# Minibinder mutants against an Alcaligenaceae AraC family ligand binding domain-containing protein

The target is an AraC family ligand binding domain-containing protein from Alcaligenaceae.

Target sequence: MNDLTMLPRHLTVVLDEDVLSVPARPEASTGRLETQMFLASGADGENTAMKAHYGAGVWSQWHSHPLGQILYILSGVCRVQREGGGVFYARAGDVVWLAPDETHRHGADEGGPMSYLSIQGVLGGEHALWAGQRCGTSRGAGPS

Starting binder sequence: GVEELFKLIRDSKDAEDLVARFKKIMNEEFKGEDLELLRRHFKVFKKNYKKLKASGSKEVLTKTKEMLGQALSIFEAQINNVI

Predicted starting complex, target first:
């Protein structure tokens, strides 16, 4: 791990207009998903910060976060489900907590698109682990 | 690749040289969708680099390294290449 993969060392403002919105890899979701990565890090214990923009009815694939994940819903209605559980709903202004090692998925309700801010910590150089990647893959990648 | 660009950022002693060499390595060593994505990150960086130079900052090299380092780290996270 080199020092350049750590978060900025001083107070930093990241302007939304400077952050690219890019399509997630096709494997990451059931449909249209775009992400904006505001802060990236490969250093254990540091937080990463992203926005995700889901098309109506789109789900992420199943994944987990080694240090858990906080979602703050910016717009629309978010659907969230842990492995083996039912679907819960969150809307703009709501917070979702996903515990470490809790395999889950999230997405937009059928009624329209959804966006959230997510904050997740790094462990072992990773902030997300995809369900199909649990057997030793360190950077399976995909949106959170 | 990405490691060569991180090494370039770390080792550079001049901001203009760093920016020129980053662009050269980017265009020579990346292909397809990865190159297109990295070029998009580089374009955003260049816009902010111009503002940085116009500000008269005495810390241009240091801030350039920070900005390029984050851009490259974000790019790396987005391509998600598991080797």
């Amino acid at each position: 791990m080199n020092d350049l993969t750590m978060l900025p060392r001083h107070l930093t403002v990241v302007l939304d207009e400077d952050v690219l919105s890019v399509p997630a890899r096709p494997e990451a979701s059931t449909g249209r998903l775009e992400t904006q990565m505001f802060l990236a890090s490969g250093a254990d214990g540091e937080n990463t910060a992203m926005k995700a923009h889901y098309g109506a009815g789109v789900w992420s694939q199943w994944h987990s976060h080694p240090l858990g994940q906080i979602l703050y819903i910016l717009s629309g209605v978010c659907r969230v489900q842990r492995e083996g559980g039912g679907v819960f709903y969150a809307r703009a202004g709501d917070v979702v907590w996903l515990a470490p090692d809790e395999t889950h998925r999230h997405g937009a309700d059928e009624g329209g698109p959804m966006s959230y801010l997510s904050i997740q910590g790094v462990l072992g150089g990773e902030h997300a682990l995809w369900a199909g990647q649990r057997c030793g893959t360190s950077r399976g990648a995909g949106p959170s | 690749g990405v490691e060569e660009l991180f090494k370039l950022i770390r080792d550079s002693k001049d901001a203009e040289d760093l920016v020129a060499r980053f662009k050269k390595i980017m265009n020579e060593e990346f292909k397809g969708e990865d190159l297109e994505l990295l070029r998009r990150h580089f374009k955003v960086f260049k816009k902010n680099y111009k503002k940085l130079k116009a500000s008269g900052s005495k810390e241009v090299l240091t801030k350039t390294k920070e900005m390029l380092g984050q851009a490259l780290s974000i790019f790396e996270a987005q391509i998600n290449n598991v080797i």

All structures and binding effects here are computed, not measured, and would need experimental confirmation.

## H41N + V82I

The starting design is the first parent, a role it keeps until a mutant improves on it. Binder H41, in helix 3, packs against target L20, while loop residue V82 has no steady contact. Applied to the parent, H41N + V82I is predicted to disfavor binding. The mutant cannot be placed reliably on the target. Asparagine may cover L20 less well than the histidine ring, but the two mutations cannot be separated.

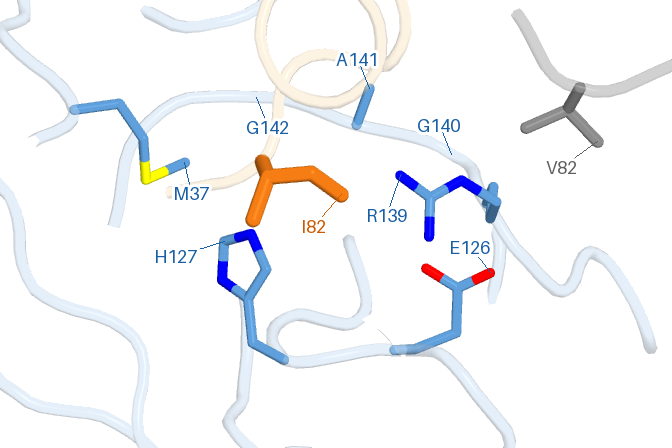
V82I, overlaid on the parent's pose, is shown with target M37, E126 and H127, with the old side chain gray, the new one orange and target residues blue. The close-ups each come from a single predicted structure, whose polar contacts are dashed; some don't hold up in repeat predictions, and the text doesn't count them.

## R40E + S73L

Binder R40, in helix 3, hydrogen-bonds to the backbone of target S21, and S73, in helix 4, grazes target L4, T5 and A40. In this binder, R40E + S73L leaves predicted binding about the same. E40 only brushes target L20, L73 packs against target T5 and A40, and binder F6 loses contact with T5. The new packing may offset the losses, or neither mutation may matter much. Neither is kept.

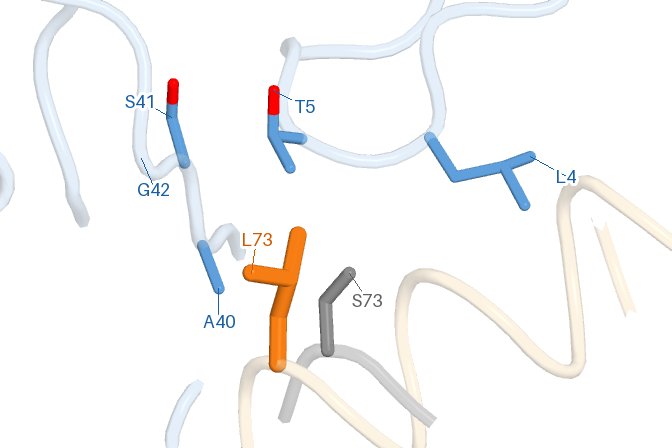
S73L is shown with target L4, T5 and A40.

## I74K

Binder I74, in helix 4, packs against target M37 and A40. Compared with the parent, the I74K mutant is predicted to bind tighter, and it becomes the new parent. K74 still lies against M37 and adds a hydrogen bond to the target's F38 backbone. Nearby, binder A77 gains contact with M37, and binder Q78 forms hydrogen bonds with target T35. Lysine probably suits this site because its carbon chain covers the methionine while its amine reaches a backbone carbonyl.

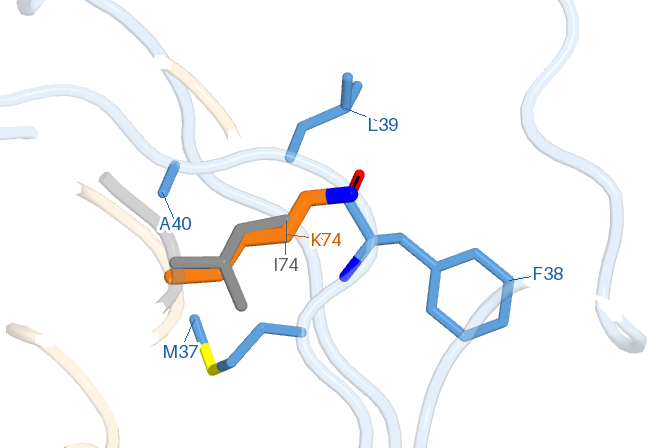
I74K is shown with target M37, F38, L39 and A40.

## S73V

In this parent, binder S73 rests against target A40. Modelled binding by the S73V mutant trails that of the parent. V73 touches target T5, A40 and S41, but binder Q70 and K74 lose their hydrogen bonds to the target backbone at A40 and F38. Q70 also leaves target P8 and bonds to the target's M6 backbone instead. Valine branches close to the main chain and may push helix 4 out of position, a cost its extra packing does not repay.

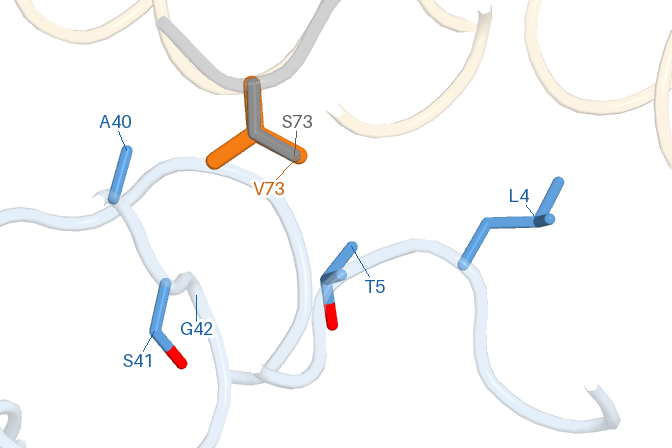
S73V is shown with target T5, A40 and S41.

## F6W + V44L + E66Q

Binder F6, in helix 1, packs against target T5, V44 in helix 3 against target L20, and E66 in helix 4 against target P8. On the predictions, the F6W + V44L + E66Q mutant may well bind far less tightly than the parent. W6 contacts target L4 and T5, L44 stays on L20, and Q66 leaves P8 and merely grazes L4. Binder Q70 also loses P8, and K74 loses its bond to target F38. The larger side chains may displace the binder, though no single mutation can be blamed.

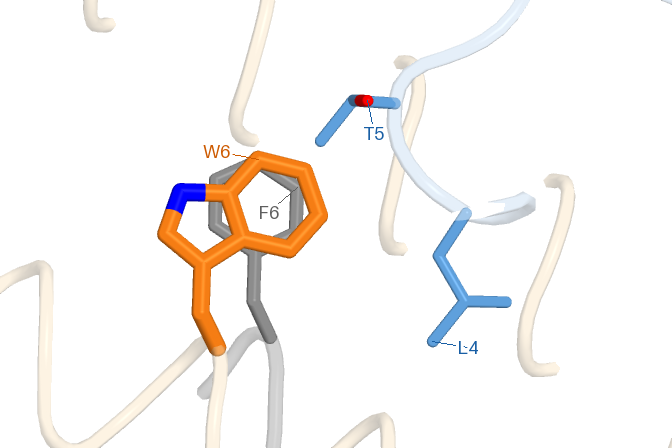
F6W is shown with target L4 and T5.

## R40K + E66D + K74D

Binder R40 bonds to the target's S21 backbone, E66 lies against target P8, and K74 engages target M37 and F38. Applied to the parent, R40K + E66D + K74D strongly disfavors binding in the model. No reliable binding arrangement emerges. Aspartate is short and cannot donate lysine's hydrogen bond, so K74D is a plausible cause, although the other mutations may contribute.

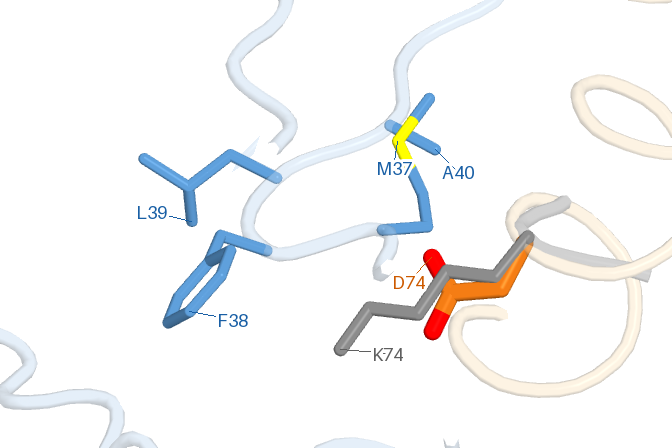
K74D is shown with target M37, F38, L39 and A40.

## R40S + N81K

Binder R40 bonds to the target's S21 backbone. N81, in the binder's C-terminal loop, bonds to the backbone of target R25 and packs against R25 and A28. In this binder, R40S + N81K sharply reduces predicted binding. The mutant's position on the target is uncertain. Since R40E was tolerated alongside S73L, suspicion falls more on N81K, which replaces a compact amide with a long, positive side chain beside an arginine. Its effect is not isolated, however.

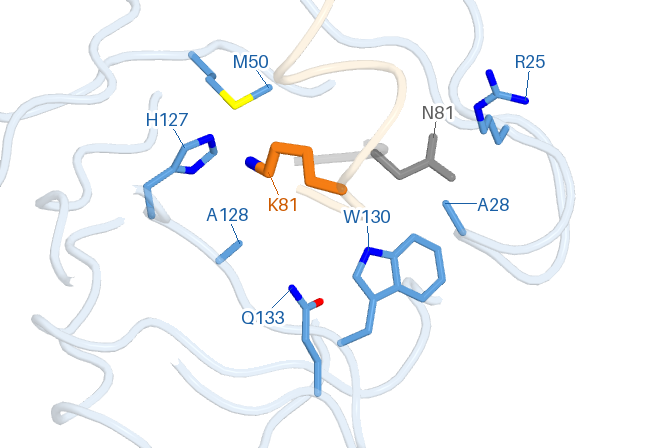
N81K is shown with target R25, A28 and W130.

## I9M + S73A

Binder I9, in helix 1, packs against target L4, and S73 against target A40. Set beside the parent, the I9M + S73A mutant is expected to bind about equally well. M9 keeps the L4 contact, and A73 touches target T5 and A40. These conservative mutations apparently preserve the interface, and the serine hydroxyl seems dispensable. The parent is retained.

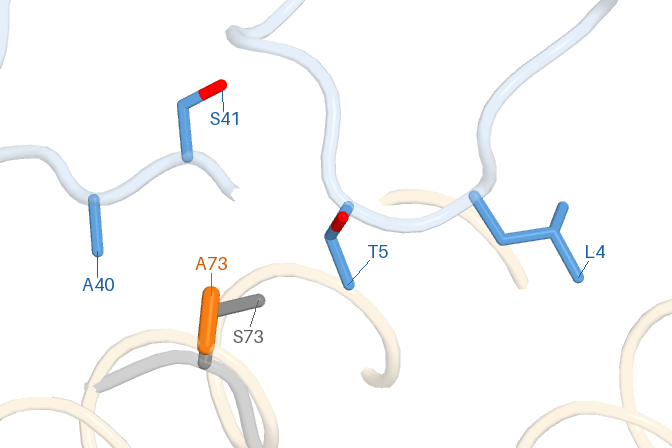
S73A is shown with target T5, A40 and S41.

## K74R

Binder K74 packs against target M37 and bonds to the target's F38 backbone. Computed binding by the K74R mutant falls short of the parent's. R74 still covers M37 and bonds to the backbone of both M37 and F38, while binder Q70 gains a bond to target M6. However, binder Q78 loses its M37 packing and a bond to target T35. The broad guanidinium group may disturb the neighboring fit, which suggests that lysine's shape matters beyond its charge.

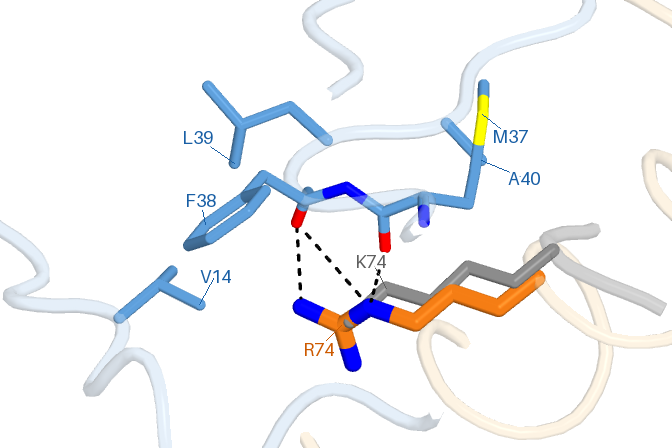
K74R is shown with target M37, F38 and A40.

## I9D + S73Y + E76L

Binder I9 contacts target L4, S73 contacts target A40, and E76, in helix 4, has no steady partner. According to the model, the I9D + S73Y + E76L mutant may well bind more tightly than the parent, and all three mutations are carried forward.

Y73 spreads across target L4, T5, A40, S41 and G42 and hydrogen-bonds to T5. D9 packs against target N2 and L4 and bonds to the target's D3 backbone, despite the nearby like charge of D3. L76 has no steady contact. Binder K65 gains target D3 and I83 gains target L33, while F6 loses T5. The tyrosine ring plausibly bridges the target's N-terminal segment and its A40–G42 loop, but the gain belongs to the combination.

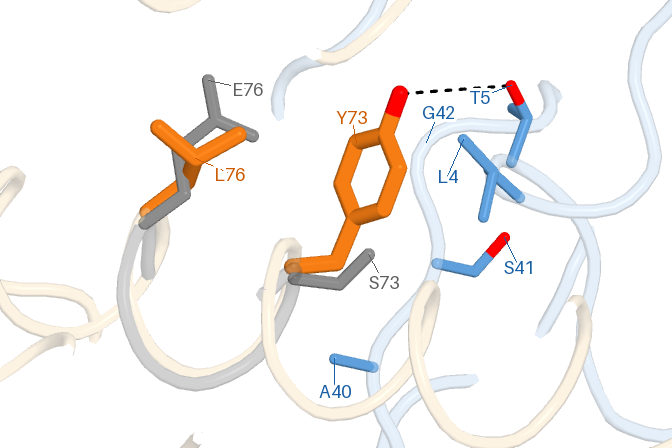
S73Y and E76L are shown with target L4, T5, A40, S41 and G42.

## D9I + Y73R

Binder D9 contacts target N2, D3 and L4, while Y73 covers target L4, T5 and the A40–G42 loop. Applied to the parent, D9I + Y73R is predicted to disfavor binding strongly. I9 touches only L4. R73 keeps the T5 and loop packing and forms a salt bridge with target E126, but lacks tyrosine's L4 contact and T5 hydrogen bond. Binder K65 loses D3, N80 and N81 lose their bonds to target W130, and I83 gains one to target Y116. Both mutations loosen the hold on the target's N-terminus, and the salt bridge apparently cannot compensate.

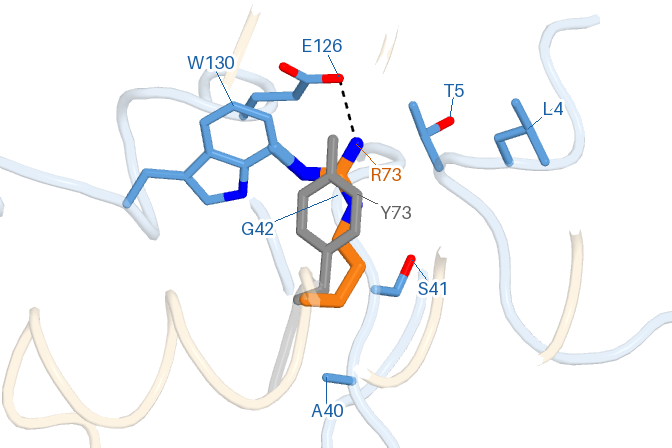
Y73R is shown with target T5, A40, S41, G42 and E126.

## V44N

Binder V44 packs against target L20. In this binder, V44N greatly reduces expected binding. The model no longer settles on a dependable complex. With only one mutation present, the loss traces to position 44. A polar amide probably makes a poor partner for leucine, and asparagine may also destabilize helix 3.

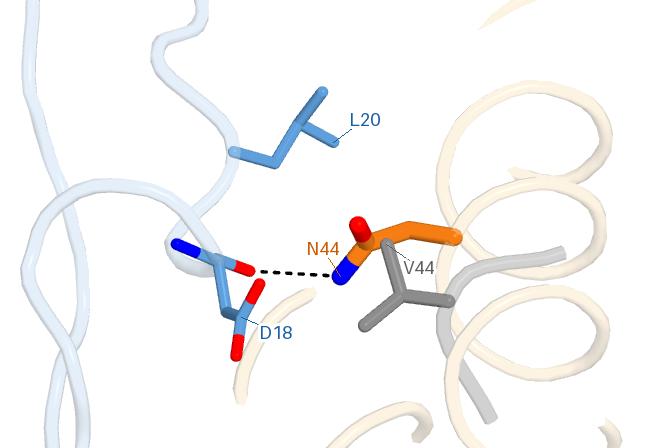
V44N is shown with target D18 and L20.

## D9I + R39K + K43E

Binder D9 engages target N2, D3 and L4, whereas R39 and K43, in helix 3, have no steady contacts. Against the parent, the D9I + R39K + K43E mutant is computed to bind more weakly. I9 again touches only L4, and K39 and E43 find no partners. Binder K65, Q70 and N80 lose contacts with target D3, P8 and W130, respectively, although Y73 and L76 gain target L129. Both mutants containing D9I decline, pointing to a benefit from a polar residue here. The steeper drop with D9I + Y73R hints that tyrosine matters too.

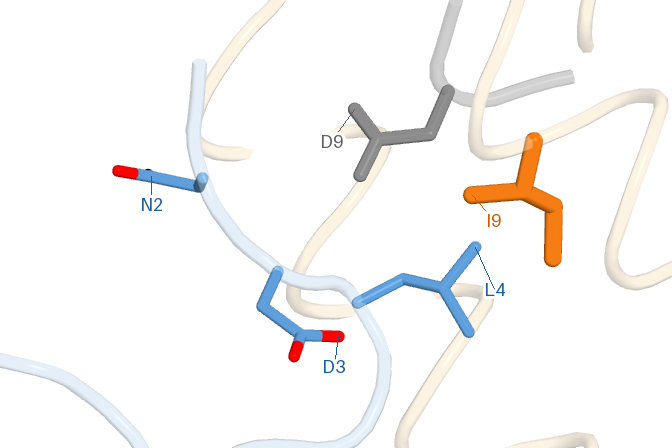
D9I is shown with target N2, D3 and L4.

## D9N

Binder D9 packs against target N2 and L4 and bonds to the target's D3 backbone, close to that residue's negative charge. Predicted binding by the D9N mutant resembles that of the parent. N9 keeps the packing but loses both the hydrogen bond and the like-charge pairing, effects that may cancel. Binder F6 gains a backbone bond to N2, while binder N81 and I83 lose some contacts. A short polar side chain seems sufficient, with or without charge. D9 is retained.

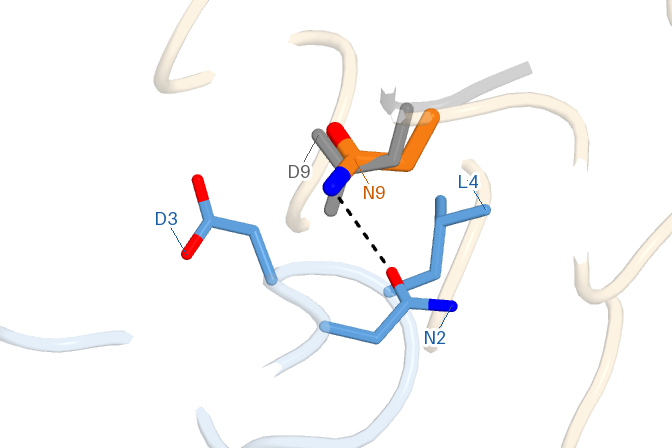
D9N is shown with target N2, D3 and L4.

## F6V + I83L

Binder F6 now only skims target N2 and L4. The binder's C-terminal I83 packs against target L33, S60, H63, H106 and W130, and its backbone bonds to target H65 and Q69. By the model's estimate, the F6V + I83L mutant may well bind more tightly than the parent, which it replaces. V6 makes a backbone hydrogen bond to N2. L83 keeps L33, S60, H63 and the backbone bonds but leaves H106 and W130, and binder N80 and N81 also lose W130. The contacts do not readily explain the gain, and neither mutation is tested alone.

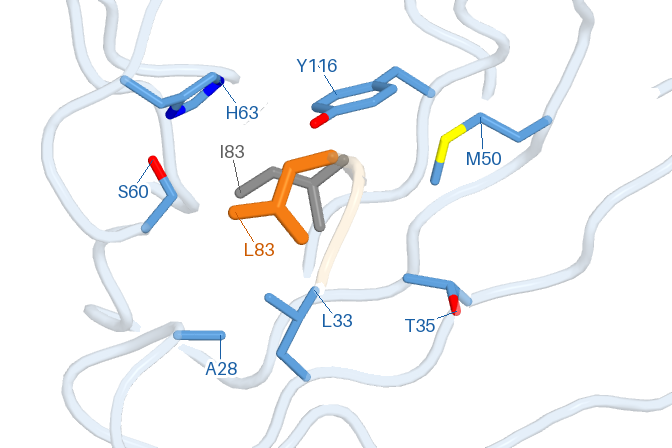
I83L is shown with target L33, S60 and H63.

## L83H

Binder L83 packs against target L33, S60 and H63, with backbone bonds to target H65 and Q69. Applied to the parent, L83H heavily disfavors modelled binding. H83 touches the same packing partners, but its backbone bonds to target Y116 instead, and binder V82 gains target M50. The flat, polar imidazole probably seats the chain end differently from leucine or isoleucine, sacrificing the H65 and Q69 bonds.

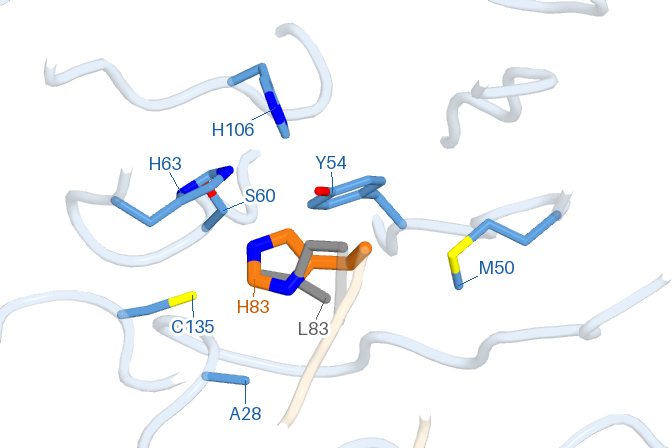
L83H is shown with target M50, S60, H63 and H106.

## L37E + L76V

Binder L37, in helix 3, packs against target V22, and L76 has no steady contact. In this binder, L37E + L76V is predicted to reduce binding severely. Neither new residue holds a target contact. Although binder V6 gains target T5, binder A77 and Q78 lose target M37, and Q78 loses its bond to the target's T35 backbone. Replacing the hydrophobic partner of V22 with a charge is the likelier cause, but valine could also perturb helix 4.

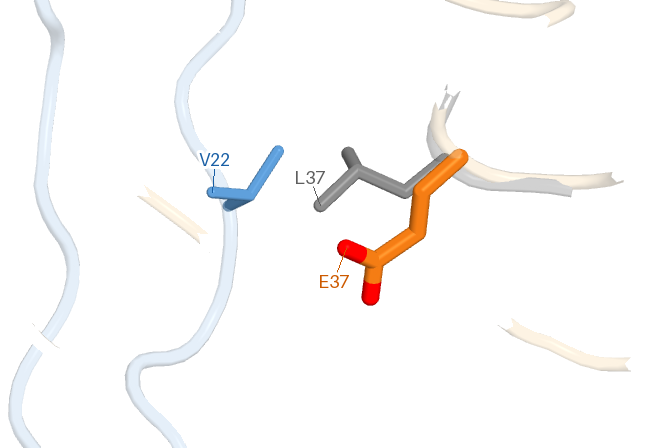
L37E is shown with target V22.

## The final design

The best design carries F6V + I9D + S73Y + K74 from I74K + E76L + I83L. It is predicted to bind far better than the starting design, with a confidently modelled interface.

Final binder sequence: GVEELVKLDRDSKDAEDLVARFKKIMNEEFKGEDLELLRRHFKVFKKNYKKLKASGSKEVLTKTKEMLGQALYKFLAQINNVL

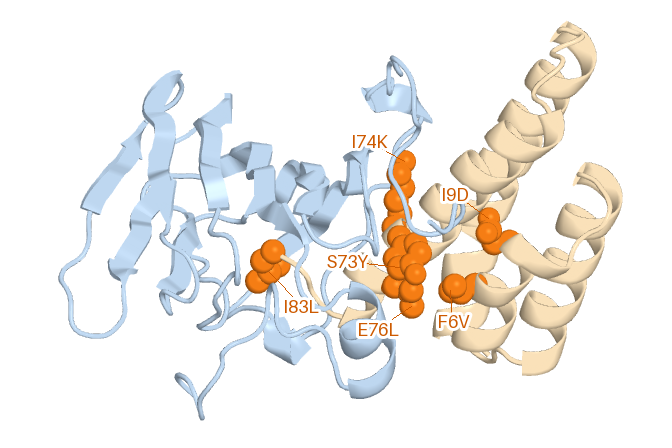
The final complex is shown with the target pale blue, the binder pale orange and side chains that differ from the start as orange spheres.

## What the predictions favor

On binder helix 3, the predictions favor nonpolar packing against target L20 and V22, supplied by L37, V44 and the ring of H41. Binder D34 adds a salt bridge to target R25, though it was never varied.

On helix 4, position 74 favors lysine over isoleucine or arginine, covering target M37 while bonding to the F38 backbone. Position 73 appears to suit tyrosine, spanning target T5 and the A40–G42 loop. Binder E66 and Q70 against target P8, and A77 and Q78 against target M37, complete this face.

Near the target's N-terminus, binder position 9 appears to favor aspartate or asparagine, and valine suffices at position 6. At the binder's C-terminus, the predictions favor keeping N81 beside target R25 and an aliphatic residue at position 83, whose backbone bonds to target H65 and Q69.

The clearest mutations to avoid are V44N and L83H, followed by S73V and K74R. Evidence from combined mutations also argues against an acid at binder position 37 or 74, arginine at 73 and lysine at 81. An added contact tends to bring no predicted benefit when it displaces the hydrogen bonds around it.